# Minibinder variants against a Pseudomonadota glutaredoxin

A phenylalanine between the two cysteines of a CGFC motif is the landmark of this site on glutaredoxin from Pseudomonadota. Around it lie loops bearing threonines and arginines, and a helix with two aspartates.

Target sequence: MAKVEIYTRQTCGFCVRAKMLLQQKQVEFSEISIDEFPEKRAEMIERSQGRMTVPQIFINDKPIGGCDDLFDLHYDGSLDALLNK

Starting minibinder, 94 residues: GLKEKILENILLHVEKEDYEYVNGKLKIGVPLDGHVYVLIFVDGKWMLVSFEEYERIRREAEKEDYREEVKKFIKTPKFKEKLEEVIDEFLASQ

Predicted starting complex, target first:
């Protein structure tokens, strides 16, 4: 099973859509709220090498990017392989 | 109401600098009652559209770059006036 982490914020529509896609893939994921845990924003930025916005998705500790990046992988068919499906 | 929820959400994204650019076009995703809508600036025009329409637009988007103009404008009081207009147009179309 792939290790999936997503950094989120409560008012973030793209976070909602990214989570919906992961749920459609029946993937368990860890949600890391930068509203609830403000120190996690700095962690997100460091892990993503400078990305400041939510969501930020990591699969097996590899930075995937945000919602658009996740959907691009879905459309080109490579997301399932990254998720070990 | 609905307009105020959308407006507050967008302004919060600006305050938190929680927005992105796609080919120089600003985007902010707004969750609303089980749906997601996207504020975009494309071809010189502000629009609020469905997530599905956003996906179509970003995959077909023009390559013009308004990044610096938009970045400055969203920090001004006129941005709020523009948002109210765009939200009113969106709600009228529903």
């Amino acid at each position: 099973m792939a290790k999936v982490e997503i950094y989120t914020r409560q008012t973030c529509g793209f976070c909602v859509r990214a989570k919906m896609l992961l749920q459609q893939k029946q993937v368990e994921f860890s949600e890391i709220s930068i509203d609830e845990f403000p120190e996690k924003r700095a962690e997100m930025i460091e892990r993503s090498q400078g990305r400041m916005t939510v969501p930020q998705i990591f699969i097996n500790d590899k930075p995937i990017g945000g919602c658009d990046d996740l959907f691009d992988l879905h459309y080109d068919g490579s997301l399932d392989a990254l998720l070990n499906k | 109401g609905l307009k105020e929820k959308i407006l507050e959400n967008i302004l919060l994204h600006v305050e938190k600098e929680d927005y992105e650019y796609v080919n120089g076009k600003l985007k902010i995703g707004v969750p609303l009652d089980g749906h997601v809508y996207v504020l975009i600036f494309v071809d010189g025009k502000w629009m609020l559209v469905s997530f599905e329409e956003y996906e179509r637009i970003r995959r077909e988007a023009e390559k013009e770059d308004y990044r610096e103009e938009v970045k400055k404008f969203i920090k001004t009081p006129k941005f709020k006036e523009k948002l109210e207009e765009v939200i009113d147009e969106f709600l009228a179309s529903q």

Every structure and binding outcome here comes from computation, not experiment. Each mutant is built on the best design so far, called the template, and compared with it. All edits are in the binder.

## Mutant 1: F51K

F51K ranks far lower than the template, which for now is the starting design. In binder helix 2, F51 rests against target F14, R17, C67 and F71. With lysine, no reliable binding arrangement is predicted. A positive charge probably suits neither this largely nonpolar patch nor its arginine.

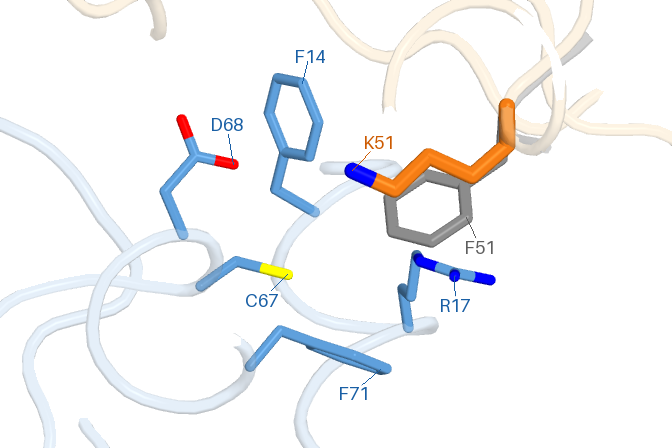
F51K beside target F14, R17, C67, D68 and F71, with the old side chain gray, the new one orange and target residues blue. Throughout, dashed lines are the polar contacts of just the one model drawn; the discussion ignores those that don't recur across predictions.

## Mutant 2: L12E

L12E leaves the ranking about level and is not kept. In helix 1, L12 lies against target T11, which glutamate only grazes. Binder H13 also loses its packing with T11, and binder R59 with target Y75, so these contacts appear to contribute little.

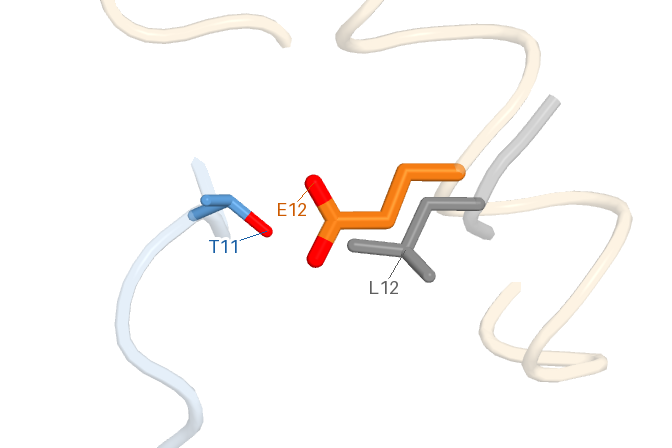
L12E beside target T11.

## Mutant 3: G29A and V70M

Together, G29A and V70M give a predicted loss. G29, in strand 2, forms a backbone hydrogen bond with target G13. Alanine keeps it and presses against target G13 and F14, while binder N9 loses its bond to the target T11 backbone. Position 70, in helix 3, has no lasting target contact with either side chain. Crowding by the new methyl at 29 is plausible, but the edits are not tested separately.

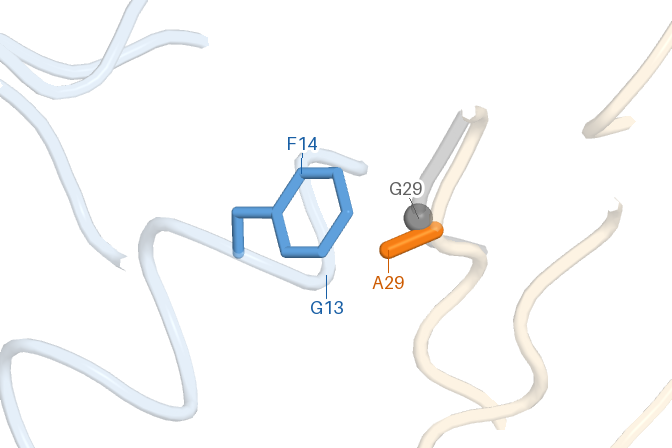
G29A beside target G13 and F14.

## Mutant 4: I28F and F51L

The pair I28F and F51L is disfavored by the calculation. Position 28, in strand 2, only brushes target F14 before and after. L51 still reaches target R17 but gives up F14, C67 and F71, and the salt bridge to R17 passes from binder E52 to E55. Leucine seems to cover the patch less well than a ring, though I28F may share the blame.

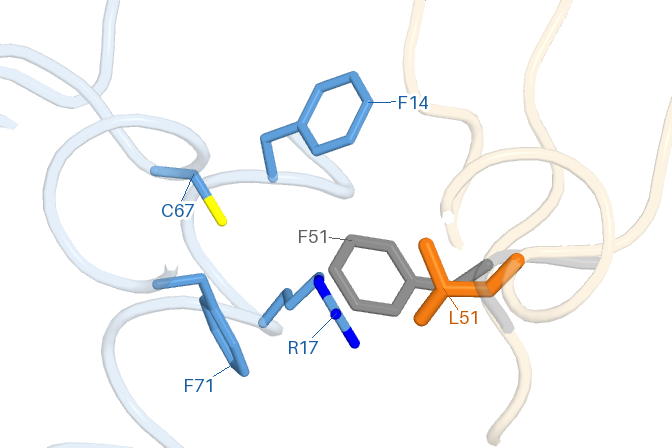
F51L beside target F14, R17, C67 and F71.

## Mutant 5: F51W

F51W ranks about even with the template, which keeps F51. Tryptophan covers the same target residues, F14, R17, C67 and F71, although binder E52 loses its salt bridge with R17 and binder Y54 its packing against target D68. Set beside lysine and leucine, this suggests that the patch favors an aromatic face, with no reward for a larger one.

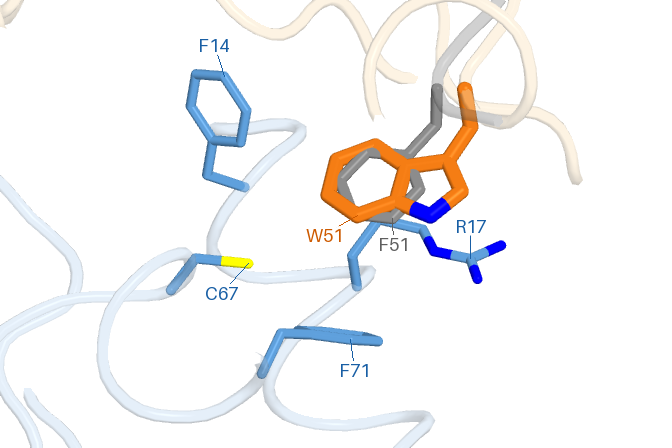
F51W beside target F14, R17, C67 and F71.

## Mutant 6: P31F and K71L

With P31F and K71L, predicted affinity increases, and this mutant becomes the template. P31, in strand 2, lies across target T11, C12 and G13. F31 instead touches target V16 and makes a backbone hydrogen bond with T11, plausibly through the amide hydrogen that proline lacks.

Binder H13 and E55 gain hydrogen bonds to target T11 and Y75 respectively, while T11 loses its bond to binder N9 and its packing with L12 and H13. Position 71, in helix 3, stays off the interface, but neither edit can be credited alone.

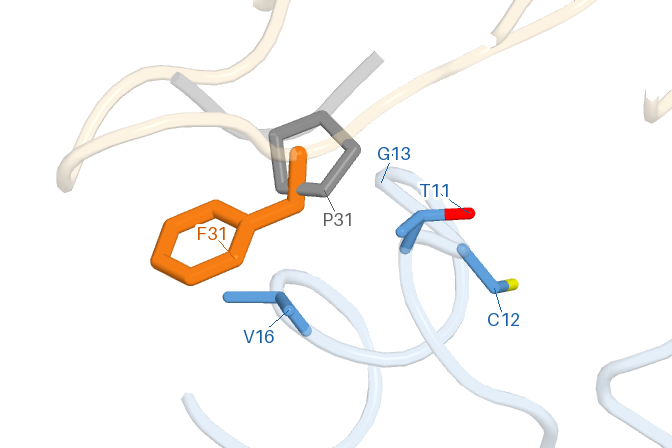
P31F beside target T11, C12, G13 and V16.

## Mutant 7: G29Y and V30N

G29Y with V30N brings a large predicted loss. Tyrosine spreads over target T11 through F14 and bonds to the T11 backbone, but the backbone pairings of binder 29 with target G13 and binder F31 with T11 both disappear. N30 loses valine's faint target contacts. As in mutant 3, a side chain at 29 may obstruct the close approach of strand 2, although a second edit again clouds the cause.

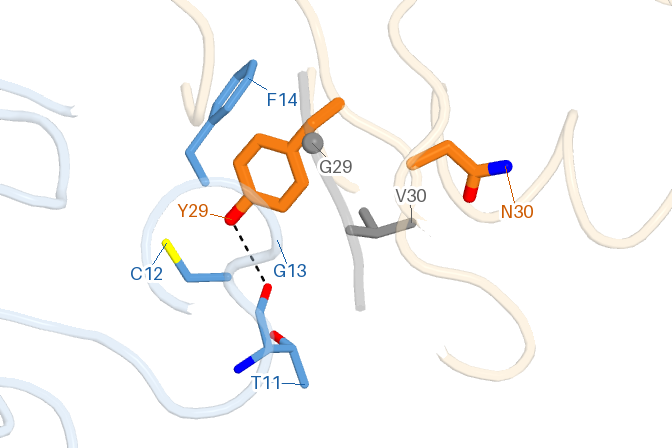
G29Y and V30N beside target T11, C12, G13 and F14.

## Mutant 8: F31P and K82E

Combining F31P and K82E makes no clear difference to the rank, so the template keeps F31 and K82. Proline returns to target T11, C12 and G13, and helix 1 recovers its earlier contacts with T11. Position 82, in helix 4, has no stable target contact either way. The tie cautions against attributing the gain in mutant 6 to F31 alone, since L71 is still present and E82 may have an effect of its own.

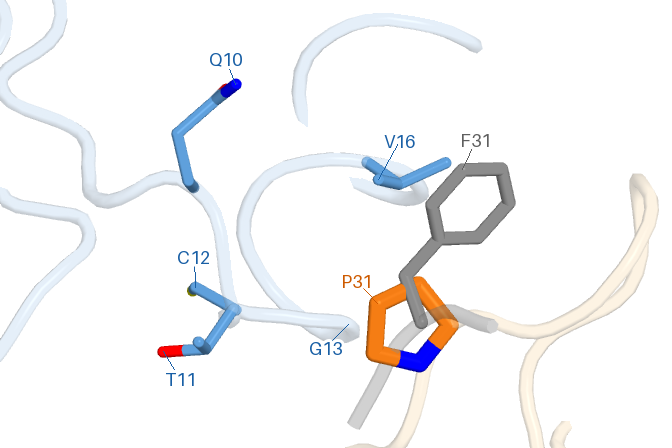
F31P beside target Q10, T11, C12, G13 and V16.

## Mutant 9: F31L

F31L ranks worse. Leucine retains both the backbone bond with target T11 and the packing against target V16, so the contacts do not explain the drop.

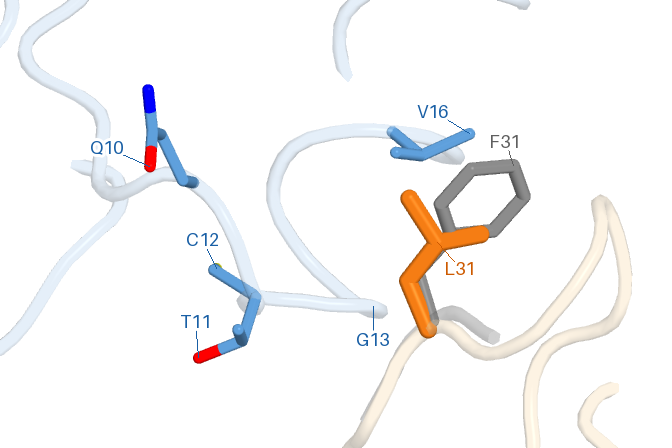
F31L beside target Q10, T11, C12, G13 and V16.

## Mutant 10: E20A

With E20A, predicted affinity decreases. E20, in strand 1, leans on target T53 and hydrogen-bonds to it, while sitting near the like charge of target D68. Alanine makes no lasting contact. Reaching the T53 loop apparently outweighs any repulsion from D68.

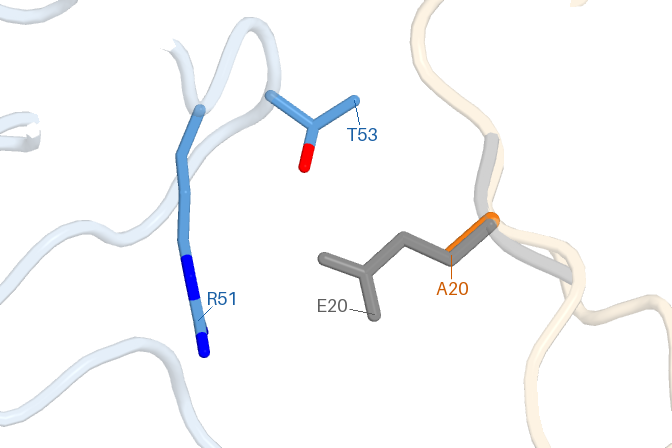
E20A beside target R51 and T53.

## Mutant 11: K27F

K27F is strongly disfavored by the calculation. K27, in strand 2, lies against target F14 and forms a salt bridge with target D68, a double role suited to a hydrocarbon stem with a charged tip. The mutant yields no trustworthy model of the complex. Phenylalanine cannot pair with the aspartate, and its ring may also fit poorly.

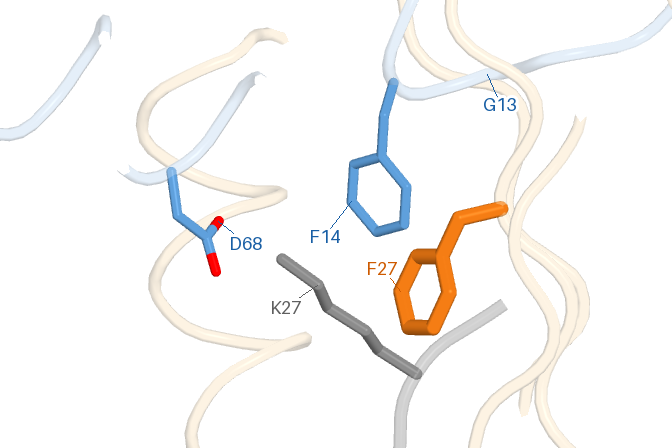
K27F laid onto the template's pose, beside target G13, F14 and D68.

## Mutant 12: H13N

H13N ranks lower. From helix 1, H13 hydrogen-bonds to both the backbone and side chain of target T11 and touches target C12. Asparagine keeps only the backbone bond, and the bonds from binder F31 to T11 and binder E55 to target Y75 also go. The smaller amide probably cannot span the loop as the imidazole ring does.

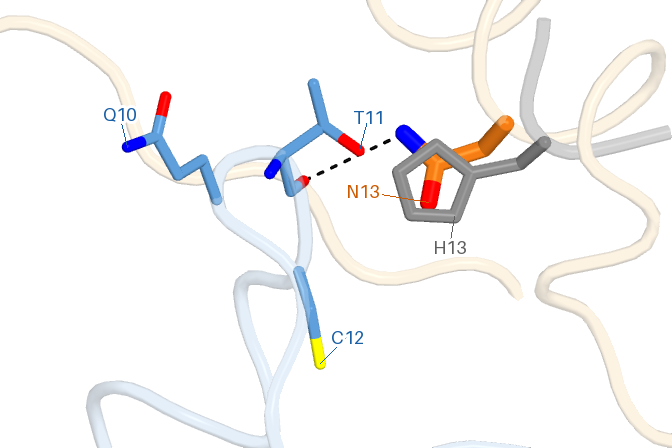
H13N beside target Q10, T11 and C12.

## Mutant 13: L32A

L32A produces a large predicted gain and joins F31 and L71 in the template. Neither leucine nor alanine at this strand 2 position holds a target contact. Elsewhere, binder H13 gains packing with target R9 and T11, binder K16 gains a backbone hydrogen bond to target R41, and binder E20 loses its bond to target T53. The effect appears indirect, with the smaller side chain perhaps letting helix 1 settle better against the target.

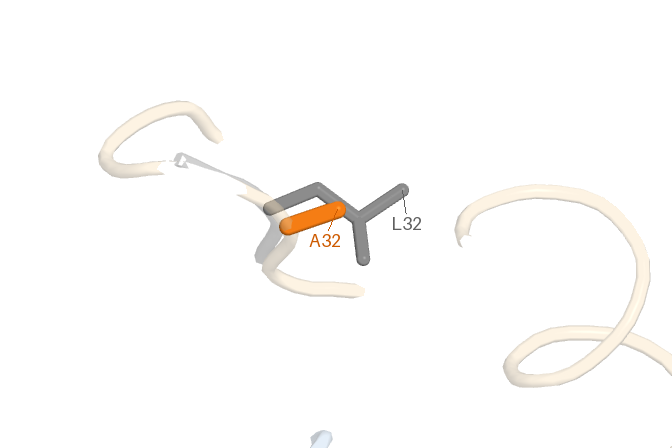
L32A, with no target residue near enough to be drawn.

## Mutant 14: V30L

V30L ranks far worse than the new template. Both side chains only skim the target around T11 and G13. However, binder H13 loses its packing with target R9 and a hydrogen bond to T11, while binder K16 loses its bond to target R41 and sits near the positive charge of R9. Extra bulk on strand 2 may disturb the helix 1 placement that accompanies A32.

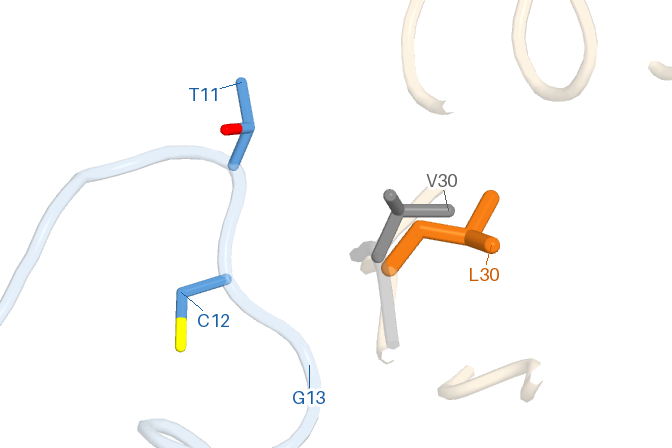
V30L beside target T11, C12 and G13.

## Mutant 15: L12P

For L12P, the result is a predicted loss. Leucine's light touch on target T11 disappears, and the neighboring binder H13 loses packing with target R9 and T11 as well as a hydrogen bond to T11. Since glutamate is tolerated here in the starting design, distortion of helix 1 by proline is a likelier cause than the absence of leucine.

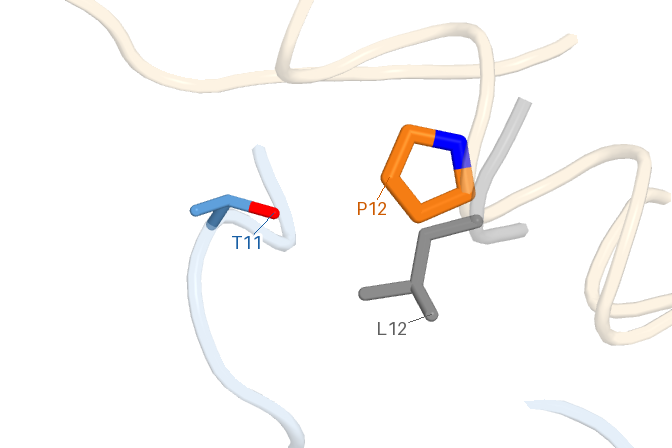
L12P beside target T11.

## Mutant 16: D18Y

D18Y ranks lower than the template. From a binder loop, D18 forms a salt bridge with target R9, touches T53 and hydrogen-bonds to the V54 backbone. Tyrosine engages only R9, through packing and a hydrogen bond, and binder H13 loses several contacts. A compact carboxylate seems better suited to linking the two target loops.

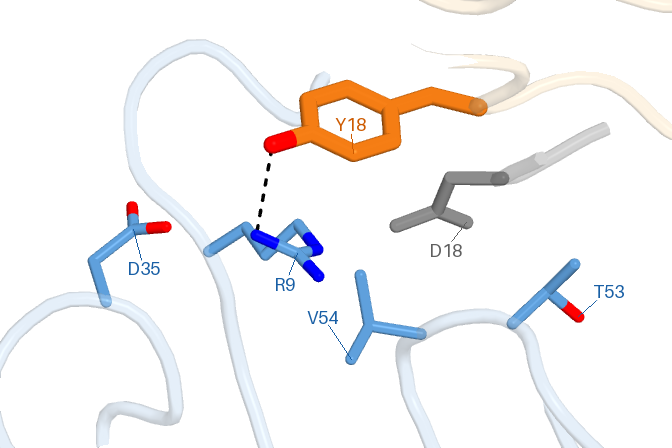
D18Y beside target R9, D35, T53 and V54.

## The best-ranked design

Mutant 13, carrying P31F, L32A and K71L, is the overall best. It ranks far higher than the start, and its interface is predicted with confidence.

Final sequence: GLKEKILENILLHVEKEDYEYVNGKLKIGVFADGHVYVLIFVDGKWMLVSFEEYERIRREAEKEDYREEVLKFIKTPKFKEKLEEVIDEFLASQ

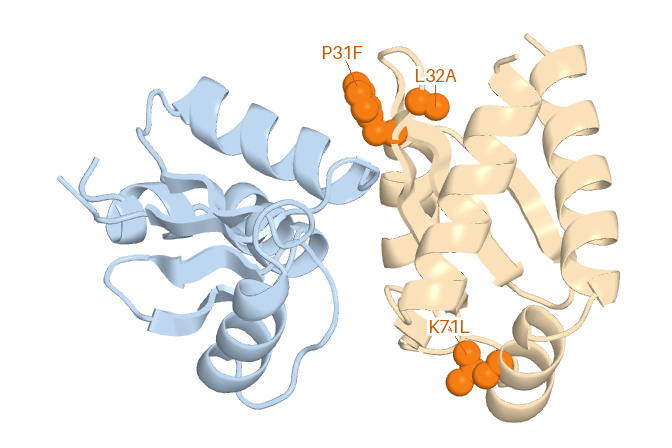
The final complex, with the target pale blue, the binder pale orange and side chains that differ from the start as orange spheres.

## What this target wants from a binder

The predictions favor an aromatic residue, F or W, at binder position 51 to cover target F14, R17, C67 and F71. Beside it they favor K27, which meets both target F14 and D68. Binder V36, V38, E52, Y54 and R58 complete this side of the modelled interface, though no edit tests them.

Along the target's T11 to G13 stretch, the favored design pairs backbones through binder G29 and F31 and adds H13 for hydrogen bonding and packing. Proline at 31 ranks comparably when accompanied by E82. Acidic side chains are preferred at binder 18 and 20, which in the final model form salt bridges with target R9 and R51 respectively. Alanine is strongly favored over leucine at 32, despite having no target contact.

The calculation disfavors lysine at 51, aromatic replacements for K27 or D18, smaller residues at 13 or 20, leucine at 30 or 31, and proline at 12. A side chain at 29 and leucine at 51 also look unfavorable, though that evidence comes only from paired edits.